# Side-chain substitutions in a minibinder against a helix-turn-helix protein

The binder covered a largely nonpolar patch of helices and an adjoining loop, with glutamates at its edges. This surface belongs to the target, a DNA-binding helix-turn-helix protein from Bacillota.

Target sequence: MLREALRQNLKKFRKEAHFSQEQIARQLGVNRATYTYYETGKTTPSVEDLYLLSQLYGRAMEEFFQ

Starting design, an 86-residue minibinder: MNTVEILVEAFKTMNDEQKKILLEYLIDQLKDKKFREKFFRELDEAAKKYPQIAEDAREFAKELPKSSKKAVEILLKILEKILAAQ

Co-folded model of the target and the binder:
Amino acid sequence: MLREALRQNLKKFRKEAHFSQEQIARQLGVNRATYTYYETGKTTPSVEDLYLLSQLYGRAMEEFFQ
Amino acid sequence: MNTVEILVEAFKTMNDEQKKILLEYLIDQLKDKKFREKFFRELDEAAKKYPQIAEDAREFAKELPKSSKKAVEILLKILEKILAAQ
């Protein structure tokens, strides 16, 4: 449930901010496959990574779970 | 910011259900030994700055392996105390 909302919002917010997965992976210091896994749910981003993503996407942290 | 500081910041705009959701998310991540050790170092730093959470931090460490529900409740109390002190 929570992880479903997170996966969907990660993809949605990235697309709305006009970033590619590779661009975001570079900002986080992870390879592109790892970021792709965040969006598919195979790997879960840390709270610290979620915070960085919120800053990059211009979203409040709670929006990831709505 | 470290993870404790991020959680306190996030709490400023979250309702009670969202806070519990975020803490459940965090507690699942604490299953990883490396992340857990880092988080406890950060929590110890917070307890030095906010002595009122020191006993709760010890209780959190004791309860974390026993009950995730109790661990959420204690961590919620910790973060609310820090937020109230700012």
């Amino acid at each position: 449930m929570l992880r479903e909302a997170l996966r969907q919002n990660l993809k949605k917010f990235r697309k709305e901010a006009h970033f590619s997965q590779e661009q975001i992976a570079r900002q986080l210091g992870v390879n592109r496959a790892t970021y792709t896994y965040y969006e598919t749910g195979k790997t879960t981003p840390s709270v610290e990574d979620l915070y960085l993503l919120s800053q990059l996407y211009g979203r409040a942290m709670e929006e990831f779970f709505q | 910011m470290n993870t404790v500081e991020i959680l306190v910041e996030a709490f400023k705009t979250m309702n009670d259900e969202q806070k519990k959701i975020l803490l459940e998310y965090l507690i699942d991540q604490l299953k990883d030994k490396k992340f857990r050790e880092k988080f406890f170092r950060e929590l110890d730093e917070a307890a030095k700055k906010y002595p009122q959470i020191a006993e709760d931090a010890r209780e959190f460490a004791k309860e974390l392996p026993k009950s995730s529900k109790k661990a959420v409740e204690i961590l919620l109390k910790i973060l609310e105390k820090i937020l109230a002190a700012q």

All structures and effects on binding described here were computed, not measured.

At the start, the binder's first helix lay against target Val47, Glu48 and Tyr51. Its second helix ran past target Leu2, Leu6, Phe65 and the loop from Thr44 to Ser46. The turn between these helices met target Met61 and Glu62, and the third helix approached target Glu48. Each trial made substitutions in the best design so far and was compared with it.

## Trial 1: Y25H

Y25H was predicted to be severely damaging, and the starting design was kept. In the binder's second helix, Tyr25 had rested against target Leu6, Thr44, Val47, Leu50 and Phe65 and hydrogen-bonded to the Pro45 backbone. The smaller, more polar histidine reached only Thr44. Binder Asp28 also lost its salt bridge to target Arg3, and binder Gln29 its bond to the Pro45 backbone. The cost may have come from this wider loosening.

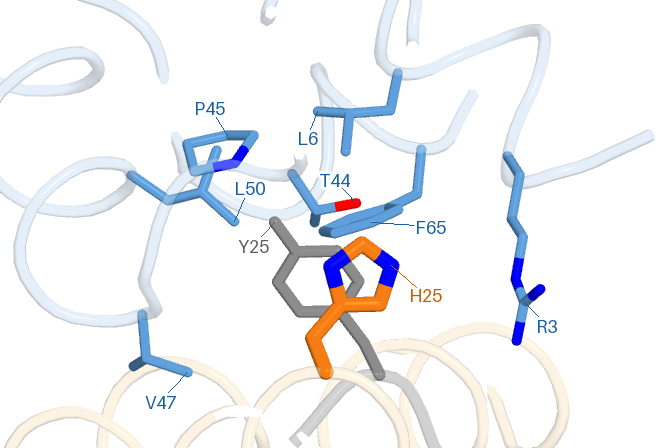
Y25H near target Leu6, Thr44, Pro45, Val47, Leu50 and Phe65, with the old side chain gray, the new one orange and target residues blue. Here and below, any dashes link polar atoms that lie close in one sampled model; some don't hold up in repeat predictions, and the text doesn't count them.

## Trial 2: Q18T/F35E/P65A

Predicted affinity was higher with Q18T/F35E/P65A, and this became the best design so far. In the second helix, the shorter Thr18 touched target Glu62 as glutamine had. Binder positions 35 and 65, in the third and fourth helices, made no lasting contact before or after, and binder Gln29 lost its hold on target Ser46 and Val47. These contacts did not explain the gain. Alanine suits most helical positions better than proline and may have steadied the fold, but no substitution was tested alone.

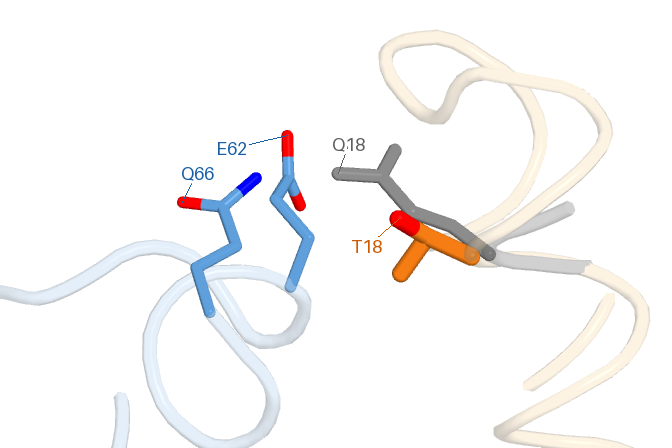
Q18T beside target Glu62 and Gln66.

## Trial 3: S67D

S67D left predicted affinity about the same and was not adopted. Neither serine nor aspartate in this binder loop engaged the target, so the added charge was probably too remote to matter.

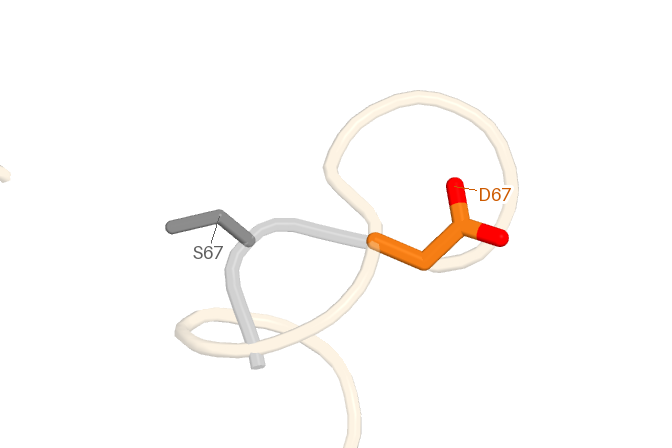
S67D, with the old binder laid onto the new pose and no target residue near enough to draw.

## Trial 4: T3V/Q29L/L30A

T3V/Q29L/L30A was predicted to be tolerated, with no gain to carry forward. Valine at position 3, in the first helix, touched target Val47 and Glu48 but lacked the hydroxyl with which threonine had bonded to Glu48. In the second helix, Leu29 exchanged glutamine's bond to the target Pro45 backbone for contact with Thr44 and Ser46. Position 30 stayed clear of the target. Nonpolar contact may have compensated for the missing hydrogen bonds.

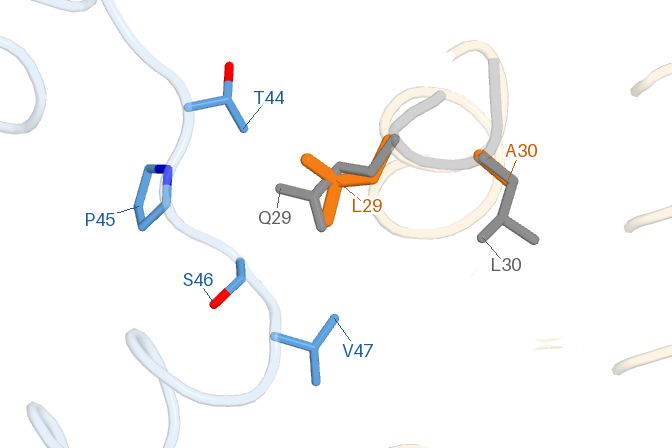
Q29L and L30A with target Thr44, Pro45, Ser46 and Val47.

## Trial 5: Y25F/Q29V/K38V

The modelled interaction became much weaker with Y25F/Q29V/K38V, which was set aside. Phe25 kept tyrosine's nonpolar contacts but could not hydrogen-bond to the target Pro45 backbone, and Val29 only grazed that loop. In the third helix, Val38 gave up lysine's salt bridge to target Glu48, while binder Thr3 lost its bond to the same glutamate. The combined loss of polar interactions was a plausible cause, though the share of each was unknown.

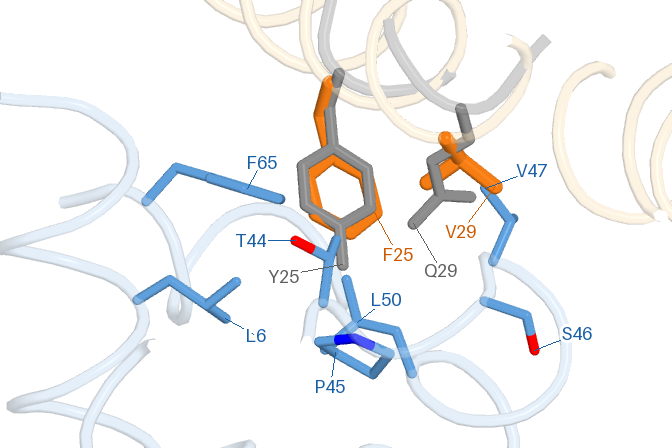
Y25F and Q29V with target Leu6, Thr44 to Val47, Leu50 and Phe65.

## Trial 6: T18E/Y25W/L26R

With T18E/Y25W/L26R, predicted affinity fell steeply, and the variant was dropped. Most contacts survived: Trp25 kept tyrosine's partners except target Val47, and Glu18 added a hydrogen bond to target Gln66. However, Glu18 brought negative charge against target Glu62, and Arg26 put a charged side chain where leucine had covered Val47. Either mismatch, or the bulk of tryptophan, could have been responsible.

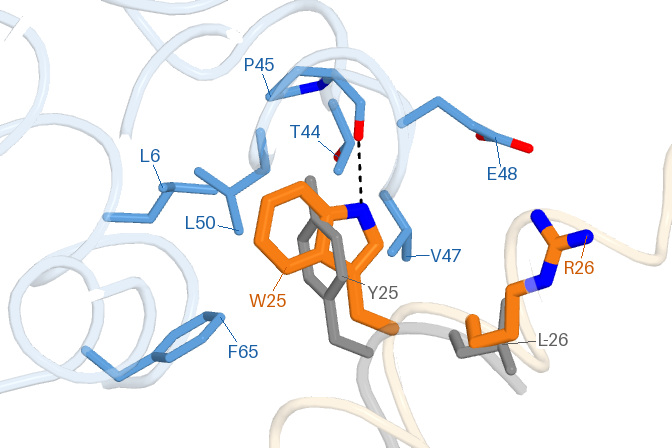
Y25W and L26R with target Leu6, Thr44, Pro45, Val47, Leu50 and Phe65.

## Trial 7: L22Q

L22Q was predicted to be highly damaging and was not kept. In the second helix, glutamine still touched target Phe65, as leucine had, but it brought a polar amide to a nonpolar surface. Binder Tyr25 lost target Val47, Leu50 and its bond to the Pro45 backbone, while binder Ile6 and Leu7 gained contact with Val47. This shift suggested that Leu22 helped seat the helix as well as covering the aromatic ring.

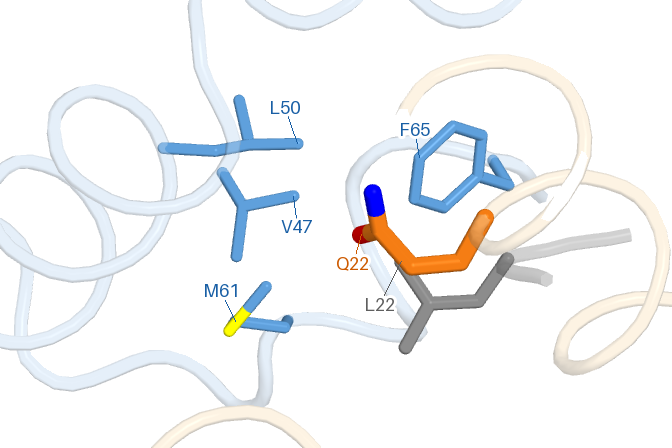
L22Q among target Val47, Leu50, Met61 and Phe65.

## Trial 8: I6F/L22R/L26M

I6F/L22R/L26M gave a far weaker modelled interaction and was discarded. Previously, Ile6 in the first helix had touched target Glu48 and Tyr51, Leu22 had met Phe65, and Leu26 had met Val47. The variant could not be placed reliably on the target, so its contacts were unknown. A charge at position 22 was a likely burden, given the result with glutamine, but the other substitutions may have contributed.

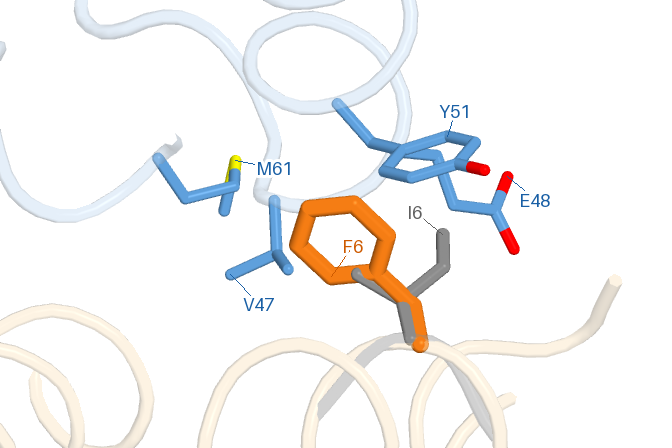
I6F near target Val47, Glu48, Tyr51 and Met61, with the variant laid onto the earlier design's pose.

## Trial 9: Y25H

Y25H, now made in the design carrying Q18T/F35E/P65A, was predicted to be tolerated but was not adopted. Histidine again covered less than tyrosine, yet here it retained target Leu50 and the bond to the Pro45 backbone as well as Thr44. Binder Gln29 moved from Pro45 to target Ser46 and the Val47 backbone. The contrast with trial 1 suggested that the effect at position 25 depended on the rest of the binder.

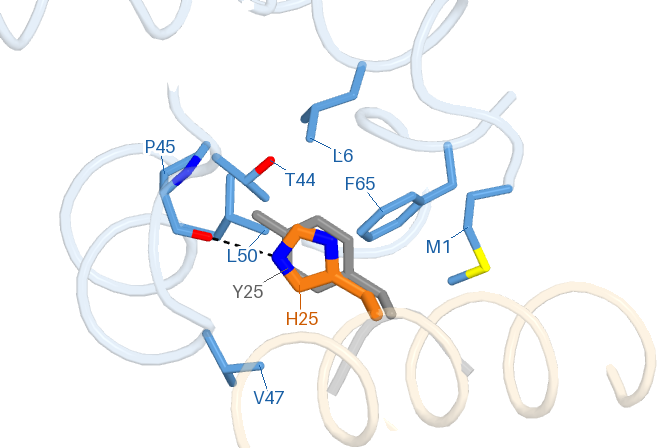
Y25H with target Leu6, Thr44, Pro45, Val47, Leu50 and Phe65.

## Trial 10: M14Q

Predicted affinity was lower with M14Q, so methionine stayed. From the turn after the first helix, both side chains touched target Glu62, and glutamine added a hydrogen bond to it. Contacts alone did not account for the decline. Methionine may better suit a site close to the nonpolar target Met61, whereas an amide must shed water to form its bond.

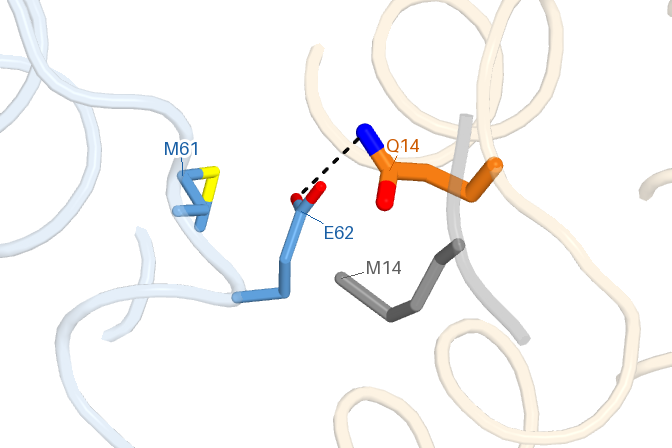
M14Q beside target Met61 and Glu62.

## Trial 11: L7M

The modelled interaction was essentially unchanged by L7M, which was not retained. Leucine and methionine at this first-helix position both just brushed target Val47. Binder Ile6 and Gln29 gained contacts with Val47 without evident benefit. Exchanging similar nonpolar side chains at the fringe apparently mattered little.

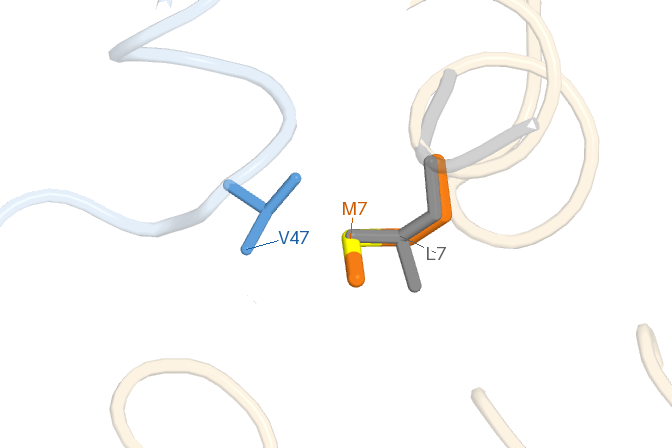
L7M next to target Val47.

## Trial 12: I6V/Y25R/L26D

I6V/Y25R/L26D lowered predicted affinity sharply and was rejected. Val6 kept target Tyr51 but traded Glu48 for Val47. Arg25 lay along the target loop, bonding to the Thr44 backbone and leaving Leu6, Val47, Leu50 and Phe65. Asp26 bonded to the Val47 backbone, and binder Ile21 lost target Phe65. The new hydrogen bonds probably could not repay the cost of placing charges against a nonpolar patch.

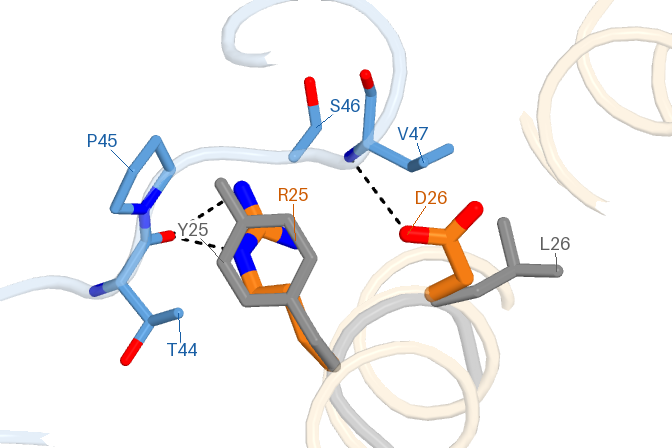
Y25R and L26D with target Thr44 to Val47, the old binder laid onto the new pose.

## Trial 13: M1K/T13Y/Q29N

A large drop in predicted affinity followed M1K/T13Y/Q29N, and none of it was carried forward. Lys1 touched target Tyr51 as methionine had, and the shorter Asn29 bonded to the target backbone at Val47 instead of Pro45. At the end of the first helix, Tyr13 lost threonine's hydrogen bond to target Glu62 and scarcely met that residue. This was the clearest loss of contact, although its effect was not isolated.

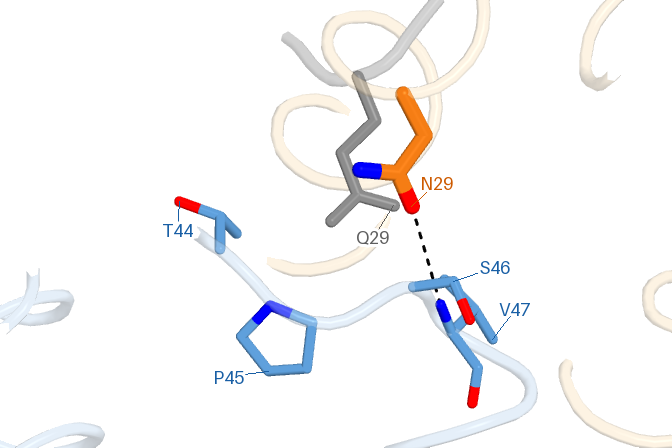
Q29N beside target Thr44, Pro45, Ser46 and Val47.

## Trial 14: Y25I

Y25I was predicted to be advantageous and became the best design so far. Isoleucine kept only target Thr44 and Phe65 among tyrosine's partners and made no hydrogen bond. Around it, binder Thr3 gained contact with target Glu48, Leu7 settled against Val47, and Thr18 moved from Glu62 to Phe65, which Leu22 left. A compact nonpolar side chain may have let the helices sit more favorably, even though it covered less of the target itself.

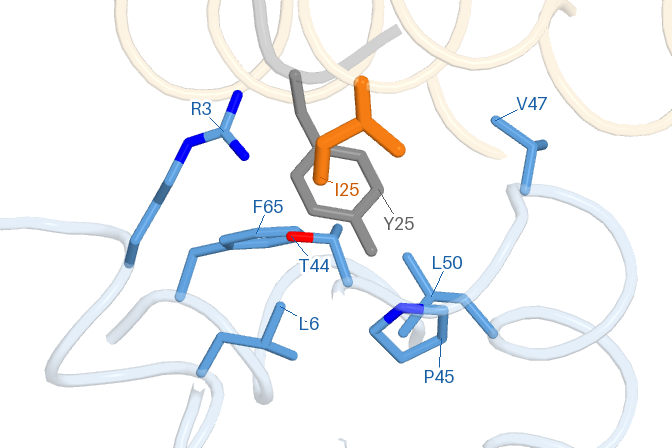
Y25I with target Leu6, Thr44, Pro45, Val47, Leu50 and Phe65.

## Trial 15: K20R/E35R/I53V

K20R/E35R/I53V made little difference to predicted affinity and was not taken up. The conservative changes at positions 20 and 53, in the second and fourth helices, lay off the interface. Arg35 removed a negative charge near target Glu48 and skimmed Ser46, but binder Lys38 lost its salt bridge to Glu48. These electrostatic effects may have cancelled.

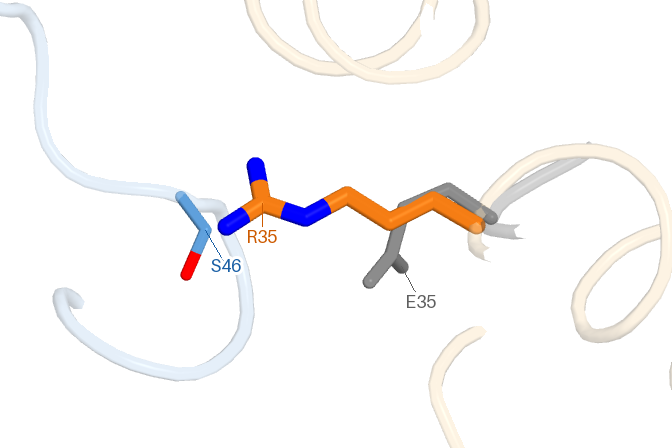
E35R near target Ser46.

## Trial 16: M14K/E24L/L26F

M14K/E24L/L26F greatly weakened the modelled interaction and was not kept. Lys14 lost methionine's contacts with target Met61 and Glu62, forming no salt bridge despite its charge. Position 24, in the second helix, remained off the interface. Phe26 still met target Val47, but binder Thr3 no longer did. The loss of Met14 was a likely contributor, in keeping with trial 10, though the larger ring may also have interfered.

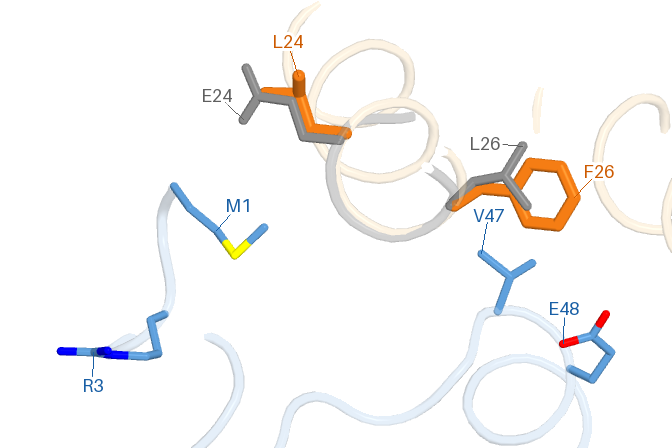
L26F and E24L with target Met1, Arg3, Val47 and Glu48.

## The resulting design and the target's preferences

The best design overall came from trial 14 and carried Q18T/Y25I/F35E/P65A. Its predicted affinity was much higher than that of the starting design, and its interface was modelled with confidence.

Final sequence: MNTVEILVEAFKTMNDETKKILLEILIDQLKDKKEREKFFRELDEAAKKYPQIAEDAREFAKELAKSSKKAVEILLKILEKILAAQ

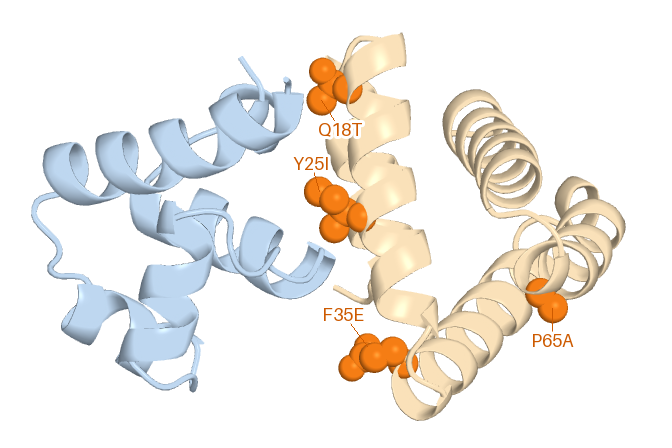
The whole final complex, with the target pale blue, the binder pale orange and side chains that differ from the start as orange spheres.

The predictions favored a nonpolar center on the binder: Ile21, Leu22 and Ile25 over the region of target Leu2, Met61 and Phe65, with Leu26 against Val47 and Ile6 against Tyr51. Single substitutions supported leucine over glutamine at position 22, methionine over glutamine at 14, and isoleucine over tyrosine at 25. Around this center, binder Thr3 and Lys38 paired with target Glu48, Thr13 with Glu62, and Gln29 with the Val47 backbone. These polar residues were changed only in combinations, and those at 3 and 29 proved replaceable together by valine and leucine.

The predictions disfavored a polar amide at binder position 14 or 22, variants with charges at 14, 22, 25 or 26, and the removal of several polar interactions at once. On this surface they favored well-fitting nonpolar side chains, edged by partners for the target's glutamates, over extra bulk or added hydrogen bonds.